The target is tubulin-specific chaperone A from Saccharomycetales.

Target sequence: MPPSTLEIKVNAIKRLTKERGIYAQEVKDQQAQVQALKDQDADVYEIKKQEEVLEEGQRMIPELEDKIATHRQALKEYLETYSGDEDVTEAKELVA

Starting antibody Fv, numbered sequentially along each chain: VH: QVQLQQSGADLVRPGASVKLSCTASGFTISSETLHWVKQRPEQGLEWIGRIPALFGRAKYAPKFQDKATLTADTSSNTAYLQLSSLTSEDTAVYYCGREDDTISWGQGTTLTVSS VL: DIVMTQSQKLMSTSVGDRVSITCKASQIVDDWLAWYQQKPGQSPKPLIYLASTRHTGVPDRFTGSGSGTDFTLTINNVQSDDLADYFCLQDYGLPLTFGAGTKLELK

Folding the sequences together gives this model.
């Protein structure tokens, strides 16, 4: 059986949420690395390079959150007219 | 077309090091996490580790922590697996993979370690 | 480490049959379970992710089911092109771990 529209929408949110969690942790670790380099008086070029990585990573987070919000809204709208017999418990939790 | 192109087969001596490459086309690795796995006929697939290419901090399976080094070069759109202190146990096919819905693999690189 | 067990190493079948390949995790992985197909000389190809969602281009005779620890890949109306090794993968926790594989062959 092909995946249902409900399954596709739920799975997209779950994957994006896992991805956001991974990159949120990487941003946190990058912040600590930049601070450690500053505390060690590391090479200025190296500190600048790692700050640029941090800034790019920080921009990725709102982009992922925007994608999640878009998918959550689409799922919420889909559920408003849903009349099938699939279990919607997880879907309702994702949009709560 | 989205593709991971891996470096060609290699024959190396025990005790040496080797650096395998994995170049992306059709997408930019800077927003991606790349995985590496080892496959031997009798031991199946073993996950070596992953690297978020932007940040460059790899995570490894414990058994590979002293064997493997993962790096990524976003300017060349290439991920690397370096294997050190090679032994016959390192003879395998190595795959790099892109994390998307699940992991999609390159064509593999055969490494043979022979005295 | 989360151990993924595929209890059947080899399964013999006939074209047109229905085959079920199982995978059991040593601890709960929710639905973070994928299935791969591998033919000789080829890289593993994704079939199923999130336990039950088909990867793009996978025929609907392949279905994934289960959650938590017990997972099943079912192949309906087996074709000769389906003869391959089948692996499960969990990506719930690090390290990622694979099942040892199930080879499907013609009777």
């Amino acid at each position: 059986m092909p995946p249902s529209t409900l399954e596709i929408k739920v799975n997209a949110i779950k994957r994006l949420t896992k991805e956001r969690g991974i990159y949120a942790q990487e941003v946190k670790d990058q912040q600590a690395q930049v601070q450690a380099l500053k505390d060690q008086d590391a090479d200025v070029y190296e500190i600048k390079k790692q700050e640029e990585v941090l800034e790019e990573g920080q921009r990725m987070i709102p982009e992922l959150e925007d994608k999640i919000a878009t998918h959550r809204q689409a799922l919420k709208e889909y559920l408003e007219t849903y009349s099938g017999d699939e279990d919607v418990t997880e879907a309702k939790e994702l949009v709560a | 077309q989205v593709q991971l192109q891996q470096s060609g087969a290699d024959l190396v001596r025990p005790g040496a090091s080797v650096k395998l490459s994995c170049t992306a086309s059709g997408f930019t690795i800077s927003s991606e996490t790349l995985h590496w796995v080892k496959q031997r006929p009798e031991q199946g697939l073993e996950w070596i580790g992953r690297i978020p290419a932007l940040f460059g901090r790899a995570k490894y399976a414990p058994k590979f922590q002293d064997k493997a080094t993962l790096t990524a070069d976003t300017s060349s759109n290439t991920a690397y697996l370096q294997l050190s202190s090679l032994t016959s146990e390192d003879t395998a096919v190595y795959y790099c993979g892109r994390e998307d819905d699940t992991i999609s693999w390159g064509q593999g690189t055969t490494l043979t370690v022979s005295s | 480490d989360i151990v993924m067990t595929q209890s059947q190493k080899l399964m013999s079948t006939s074209v047109g049959d229905r085959v079920s390949i199982t995978c059991k995790a040593s601890q709960i992985v929710d639905d973070w379970l994928a299935w791969y197909q591998q033919k000789p000389g080829q890289s593993p190809k994704p079939l199923i992710y999130l336990a039950s969602t088909r990867h793009t281009g996978v025929p609907d005779r392949f279905t994934g089911s289960g959650s938590g620890t017990d997972f099943t890949l079912t192949i309906n109306n087996v074709q000769s092109d389906d003869l391959a090794d089948y692996f499960c993968l969990q990506d719930y926790g690090l390290p990622l771990t694979f099942g040892a594989g199930t080879k499907l062959e013609l009777k």

All structures and outcomes here come from a prediction model rather than measurement, and real binding may differ.

The first round changes heavy E to V at position 32 and heavy D to Y at position 101, and predicted affinity falls steeply. Heavy E32 only grazes target Y23, but D101 forms a salt bridge with target R15, which tyrosine cannot replace. That loss may matter, though the variant has no reliable pose to inspect.

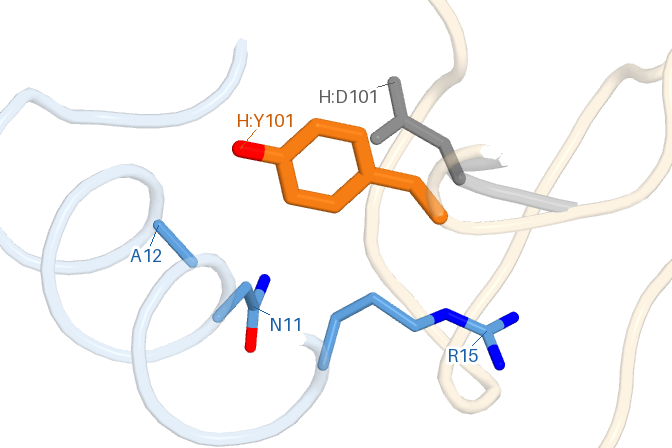
Heavy D to Y at position 101 near target N11 and R15, with the old side chain gray, the new one orange and target residues blue. These views use one predicted model apiece and draw its polar contacts as dashes; only those that persist from model to model count as bonds in the text.

Next come heavy P to V at position 52 and light Y to D at position 92, which I'd call a predicted winner. Valine keeps proline's contact with target E26 and adds packing against Y23, although heavy T33 loses its hydrogen bond to that tyrosine. Light 92 makes no lasting contact either way, so the valine is the likelier, unproven, cause. Both substitutions carry forward.

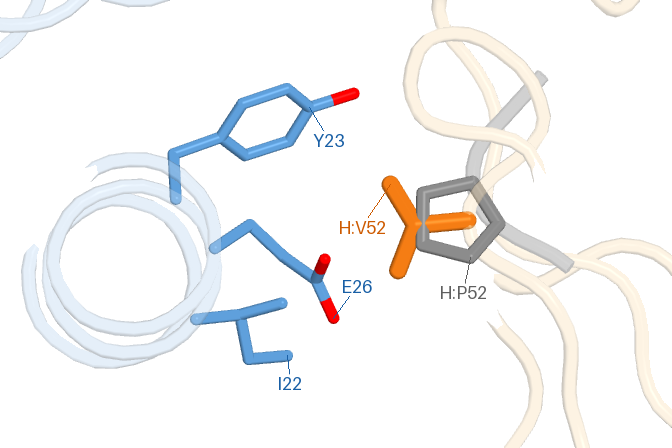
Heavy P to V at position 52, beside target I22, Y23 and E26.

With heavy L to F at position 54 and heavy R to K at position 57, the computed binding is far weaker than for the best design so far. Heavy L54 rests on target V53 and E56, while R57 pairs with E26 and hydrogen-bonds to Q30 and Q33. Lysine keeps the charge but has fewer hydrogen-bond donors, and phenylalanine adds bulk. No dependable pose emerges to show which matters.

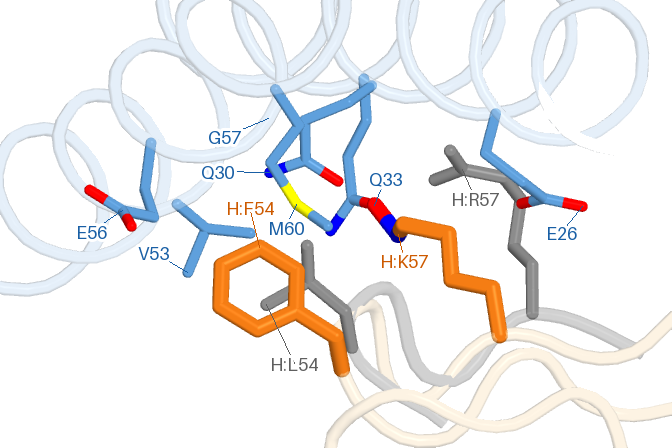
Heavy R to K at position 57 and L to F at position 54, near target E26, Q30, Q33, V53 and E56.

The variant with heavy L to Y at position 54 and heavy F to Y at position 55 is a much weaker predicted binder. Heavy F55 nestles among target Y23, E26, V27, Q30, V53 and G57. Two larger, more polar side chains may crowd this patch, but the model cannot place the variant with confidence.

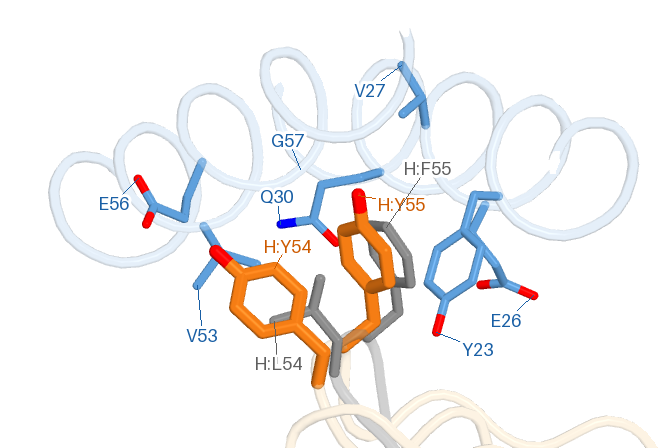
Heavy F to Y at position 55 and L to Y at position 54, near target Y23, V27, V53 and G57.

Where heavy F to Y at position 55 is paired with heavy E to D at position 99, predicted affinity drops. Tyrosine keeps most of the packing but loses target G57, and the shorter aspartate gives up a faint contact with target K18 and I22. Either could be responsible.

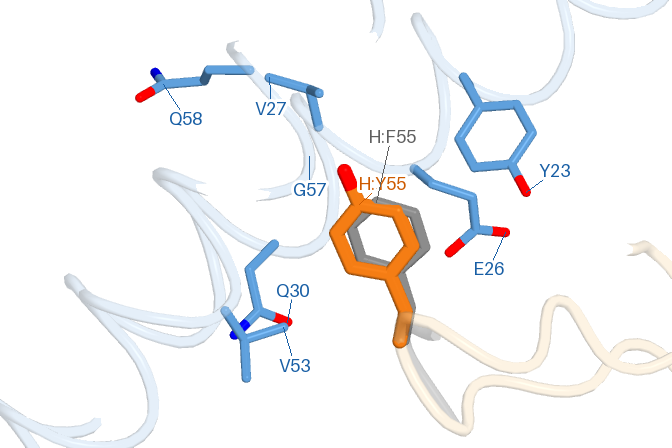
Heavy F to Y at position 55, among target Y23, E26, Q30, V53 and G57.

Heavy S to R at position 31 with light D to N at position 30 is what I'd call a modelled gain. The backbone hydrogen bond from heavy 31 to target Y23 survives, and the long, positive arginine adds salt bridges to E56 and E63 while lying against M60. Light 30 stays off the target, so arginine probably drives the gain. Both are kept.

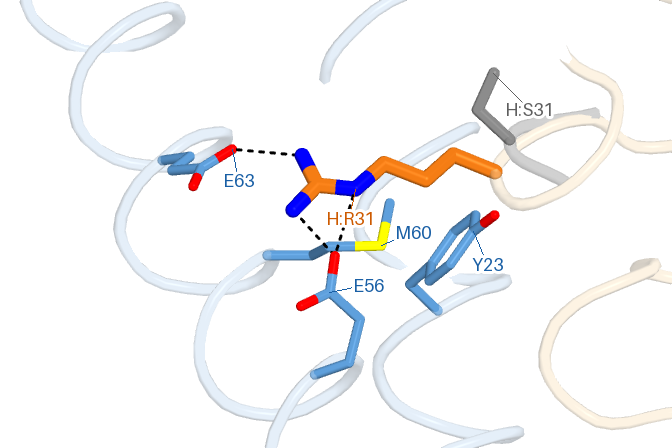
Heavy S to R at position 31, near target Y23, E56, M60 and E63.

Computationally, the binder carrying light R to K at position 54 binds comparably to the best design so far. Arginine packs against target M1 and hydrogen-bonds to its backbone, whereas lysine hardly reaches it. This contact at the target's tip seems to count for little. Arginine stays.

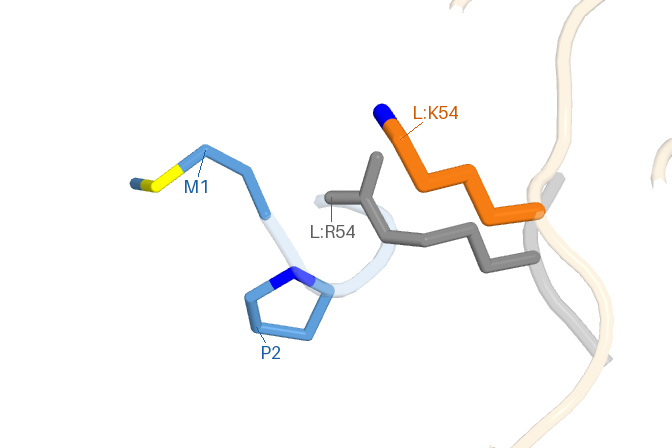
Light R to K at position 54, beside target M1 and P2.

The variant with heavy R to D at position 31 and heavy D to L at position 101 is a weaker predicted binder. Aspartate loses target M60 and both salt bridges, bringing negative charge toward an acidic patch. Leucine touches target N11 and R15 but cannot pair with the arginine's charge. Both substitutions plausibly cost something.

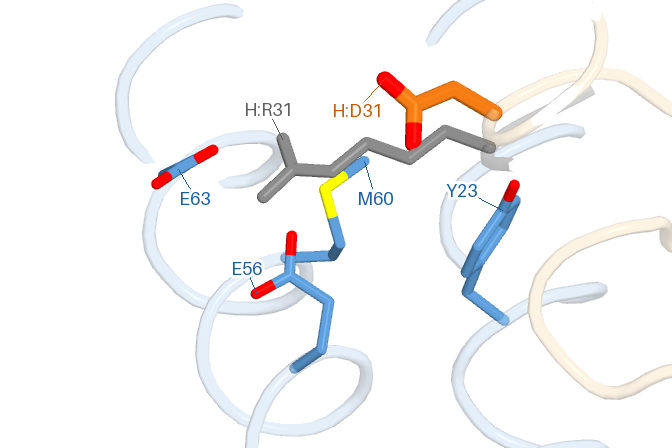
Heavy R to D at position 31, near target Y23, E56, M60 and E63.

With heavy L to M at position 34 and light H to Q at position 55, predicted affinity is about unchanged. Neither position holds a contact with the target before or after, and neither substitution is kept.

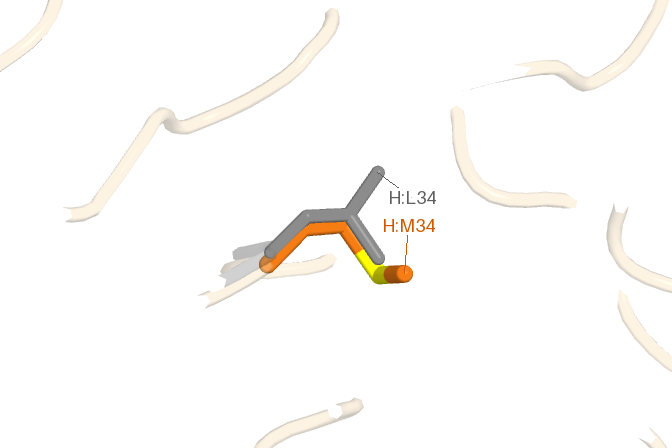
Heavy L to M at position 34, with no target residue close enough to draw.

I'd call heavy R to N at position 31 with light W to S at position 32 a large predicted loss. Asparagine retains target Y23 and M60 but forms no salt bridges. Serine gives up the tryptophan's packing against target K14 and K18, whose long hydrocarbon stems suit a broad ring. Two separate patches are weakened at once.

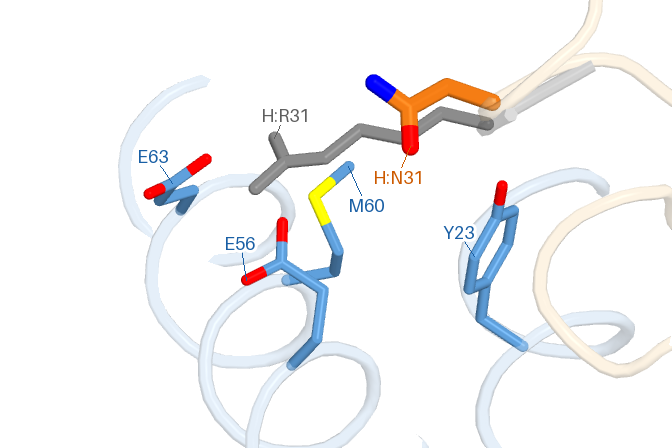
Heavy R to N at position 31, near target Y23, E56, M60 and E63.

Given heavy S to G at position 30 and heavy R to M at position 31, the computed binding compares unfavorably with the best design so far. Glycine loses only a glancing touch on target Y23. Methionine packs against Y23 and M60 but leaves E56 and E63 without its predecessor's charge, suggesting that length alone does not replace arginine.

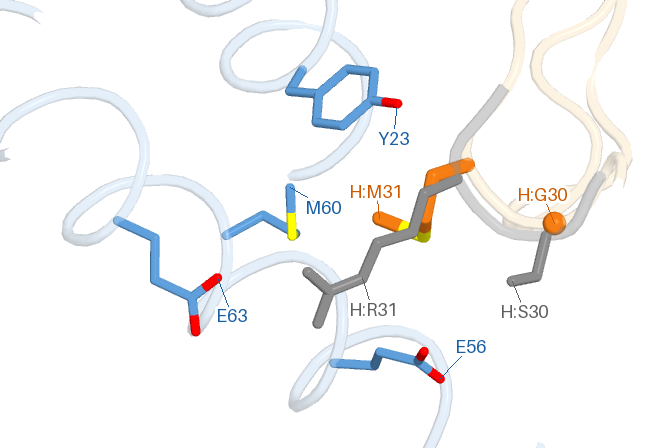
Heavy R to M at position 31 and S to G at position 30, near target Y23, E56, M60 and E63.

The variant with heavy F to V at position 55 and light L to K at position 50 is a far weaker predicted binder. Valine may be too short to span target Y23 to V53, and lysine replaces packing on target N11 with a positive charge near K14 and R15. With no trustworthy pose, both explanations are guesses.

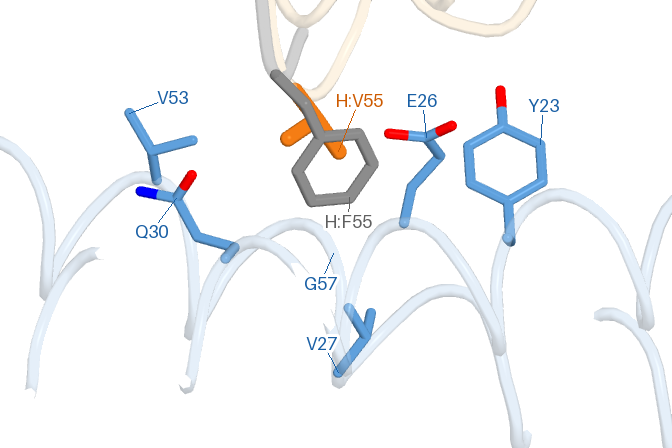
Heavy F to V at position 55, among target Y23, E26, Q30, V53 and G57.

Where light L to T at position 50 is made alone, predicted affinity declines. Leucine packs against target N11, while the shorter threonine just brushes N11 and K14. This position appears to need leucine's nonpolar reach.

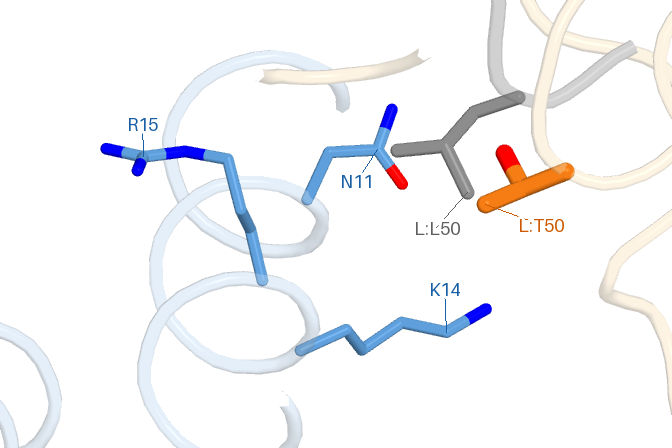
Light L to T at position 50, near target N11, K14 and R15.

Heavy R to F at position 57 with light T to G at position 53 I'd call a major predicted setback. Phenylalanine lies against target D29, Q30 and Q33 but loses the hydrogen bonds and the E26 salt bridge. Glycine gives up packing on target P3 and a hydrogen bond to N11. The lost polar contacts probably explain much of the drop.

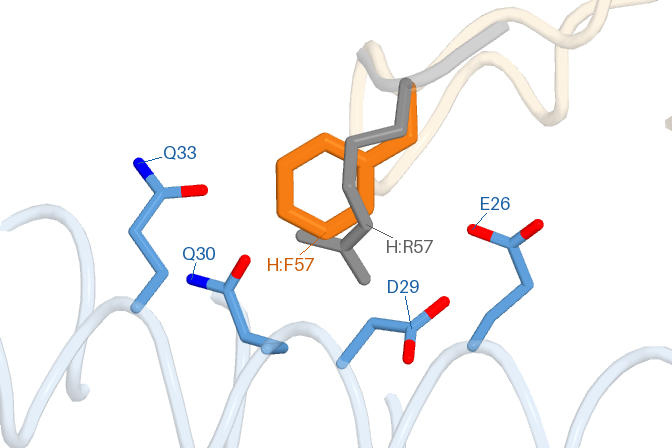
Heavy R to F at position 57, near target E26, D29, Q30 and Q33.

Computationally, the binder carrying heavy F to L at position 55 binds better than the best design so far, and replaces it. Leucine touches the same target residues as phenylalanine, but its neighbors shift. Heavy R50 gains a salt bridge to target E26, and heavy L54 trades V53 for Y23 and M60, while heavy R31 lets go of E56. The smaller side chain may let the loop settle more comfortably.

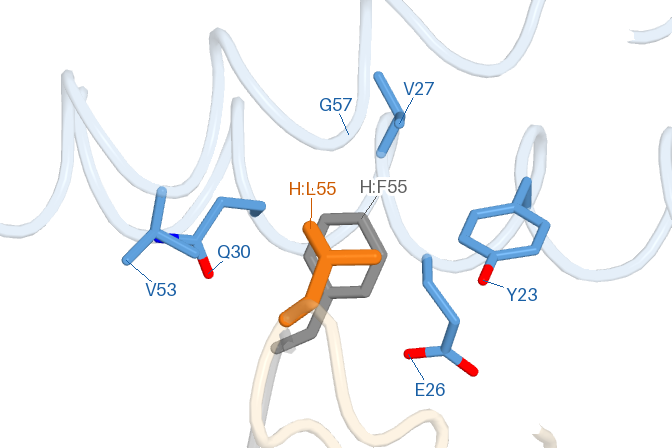
Heavy F to L at position 55, among target Y23, E26, Q30, V53 and G57.

The variant with heavy T to L at position 33 is an equivalent predicted binder. Leucine turns a marginal touch on target I22 into packing, but heavy L55 loses target Y23, Q30 and G57. The effects seem to cancel, and threonine stays.

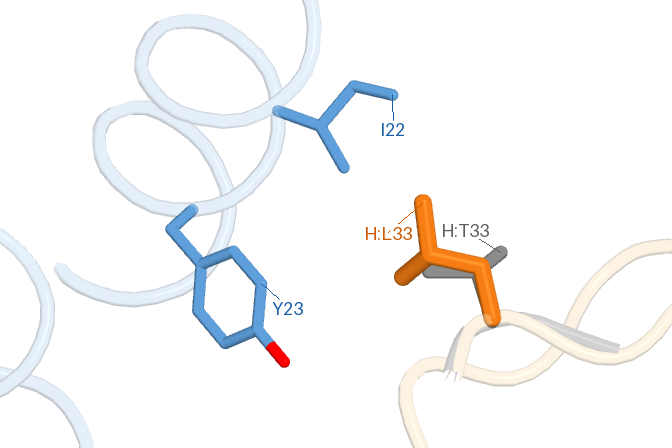
Heavy T to L at position 33, beside target I22 and Y23.

With heavy R to H at position 57 and light L to N at position 50, predicted affinity falls sharply. Histidine hydrogen-bonds to target E26 and Q30 but loses the salt bridge and Q33. Asparagine swaps packing on target N11 and K14 for a hydrogen bond to N11. Heavy E99 also loses its salt bridge to target K18, so the blame is hard to divide.

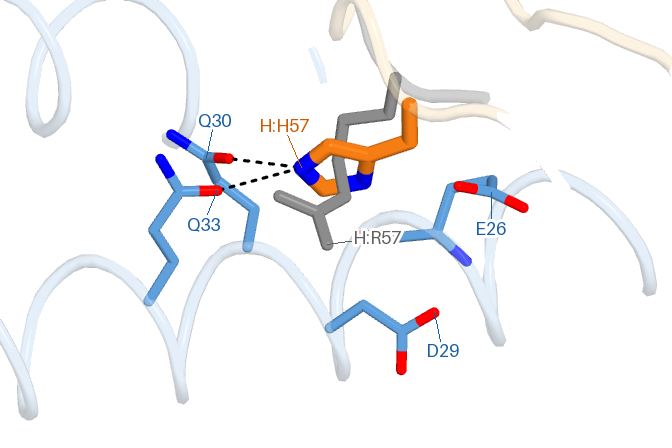
Heavy R to H at position 57, near target E26, D29, Q30 and Q33.

The best design overall is predicted to bind far better than the start. It carries heavy S to R at 31, P to V at 52 and F to L at 55, plus light D to N at 30 and Y to D at 92.

Final sequence: VH: QVQLQQSGADLVRPGASVKLSCTASGFTISRETLHWVKQRPEQGLEWIGRIVALLGRAKYAPKFQDKATLTADTSSNTAYLQLSSLTSEDTAVYYCGREDDTISWGQGTTLTVSS VL: DIVMTQSQKLMSTSVGDRVSITCKASQIVNDWLAWYQQKPGQSPKPLIYLASTRHTGVPDRFTGSGSGTDFTLTINNVQSDDLADYFCLQDDGLPLTFGAGTKLELK

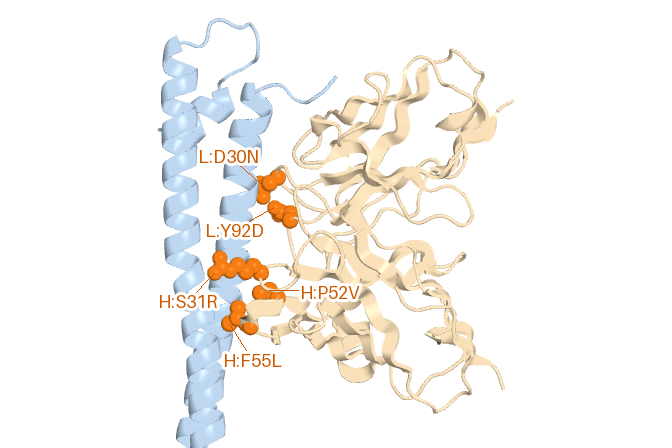
The final complex, with the target pale blue, the binder pale orange and side chains that differ from the start as orange spheres.

For this target, the predictions favor matched charges on either side of a nonpolar core. Arginine suits heavy 31, facing target E56 and E63, and heavy 57, facing E26, Q30 and Q33, with heavy R50 and K59 also pairing with E26. The target's basic K14, R15 and K18 are met by acids at heavy 99, 100 and 101 and light 31 and 91.

The core around target Y23 favors moderately sized aliphatic side chains: valine at heavy 52 and leucine at 54 and 55. On the light chain, the predictions support keeping W32 against the target's lysines, L50 against N11 and T53 hydrogen-bonded to N11. They discourage aromatics at heavy 54, tyrosine or valine at heavy 55, replacing either key arginine, removing the charge at heavy 101, and polar residues at light 50. Most of these warnings come from paired substitutions, so the firmest lessons are the two leucines tested alone, at heavy 55 and light 50.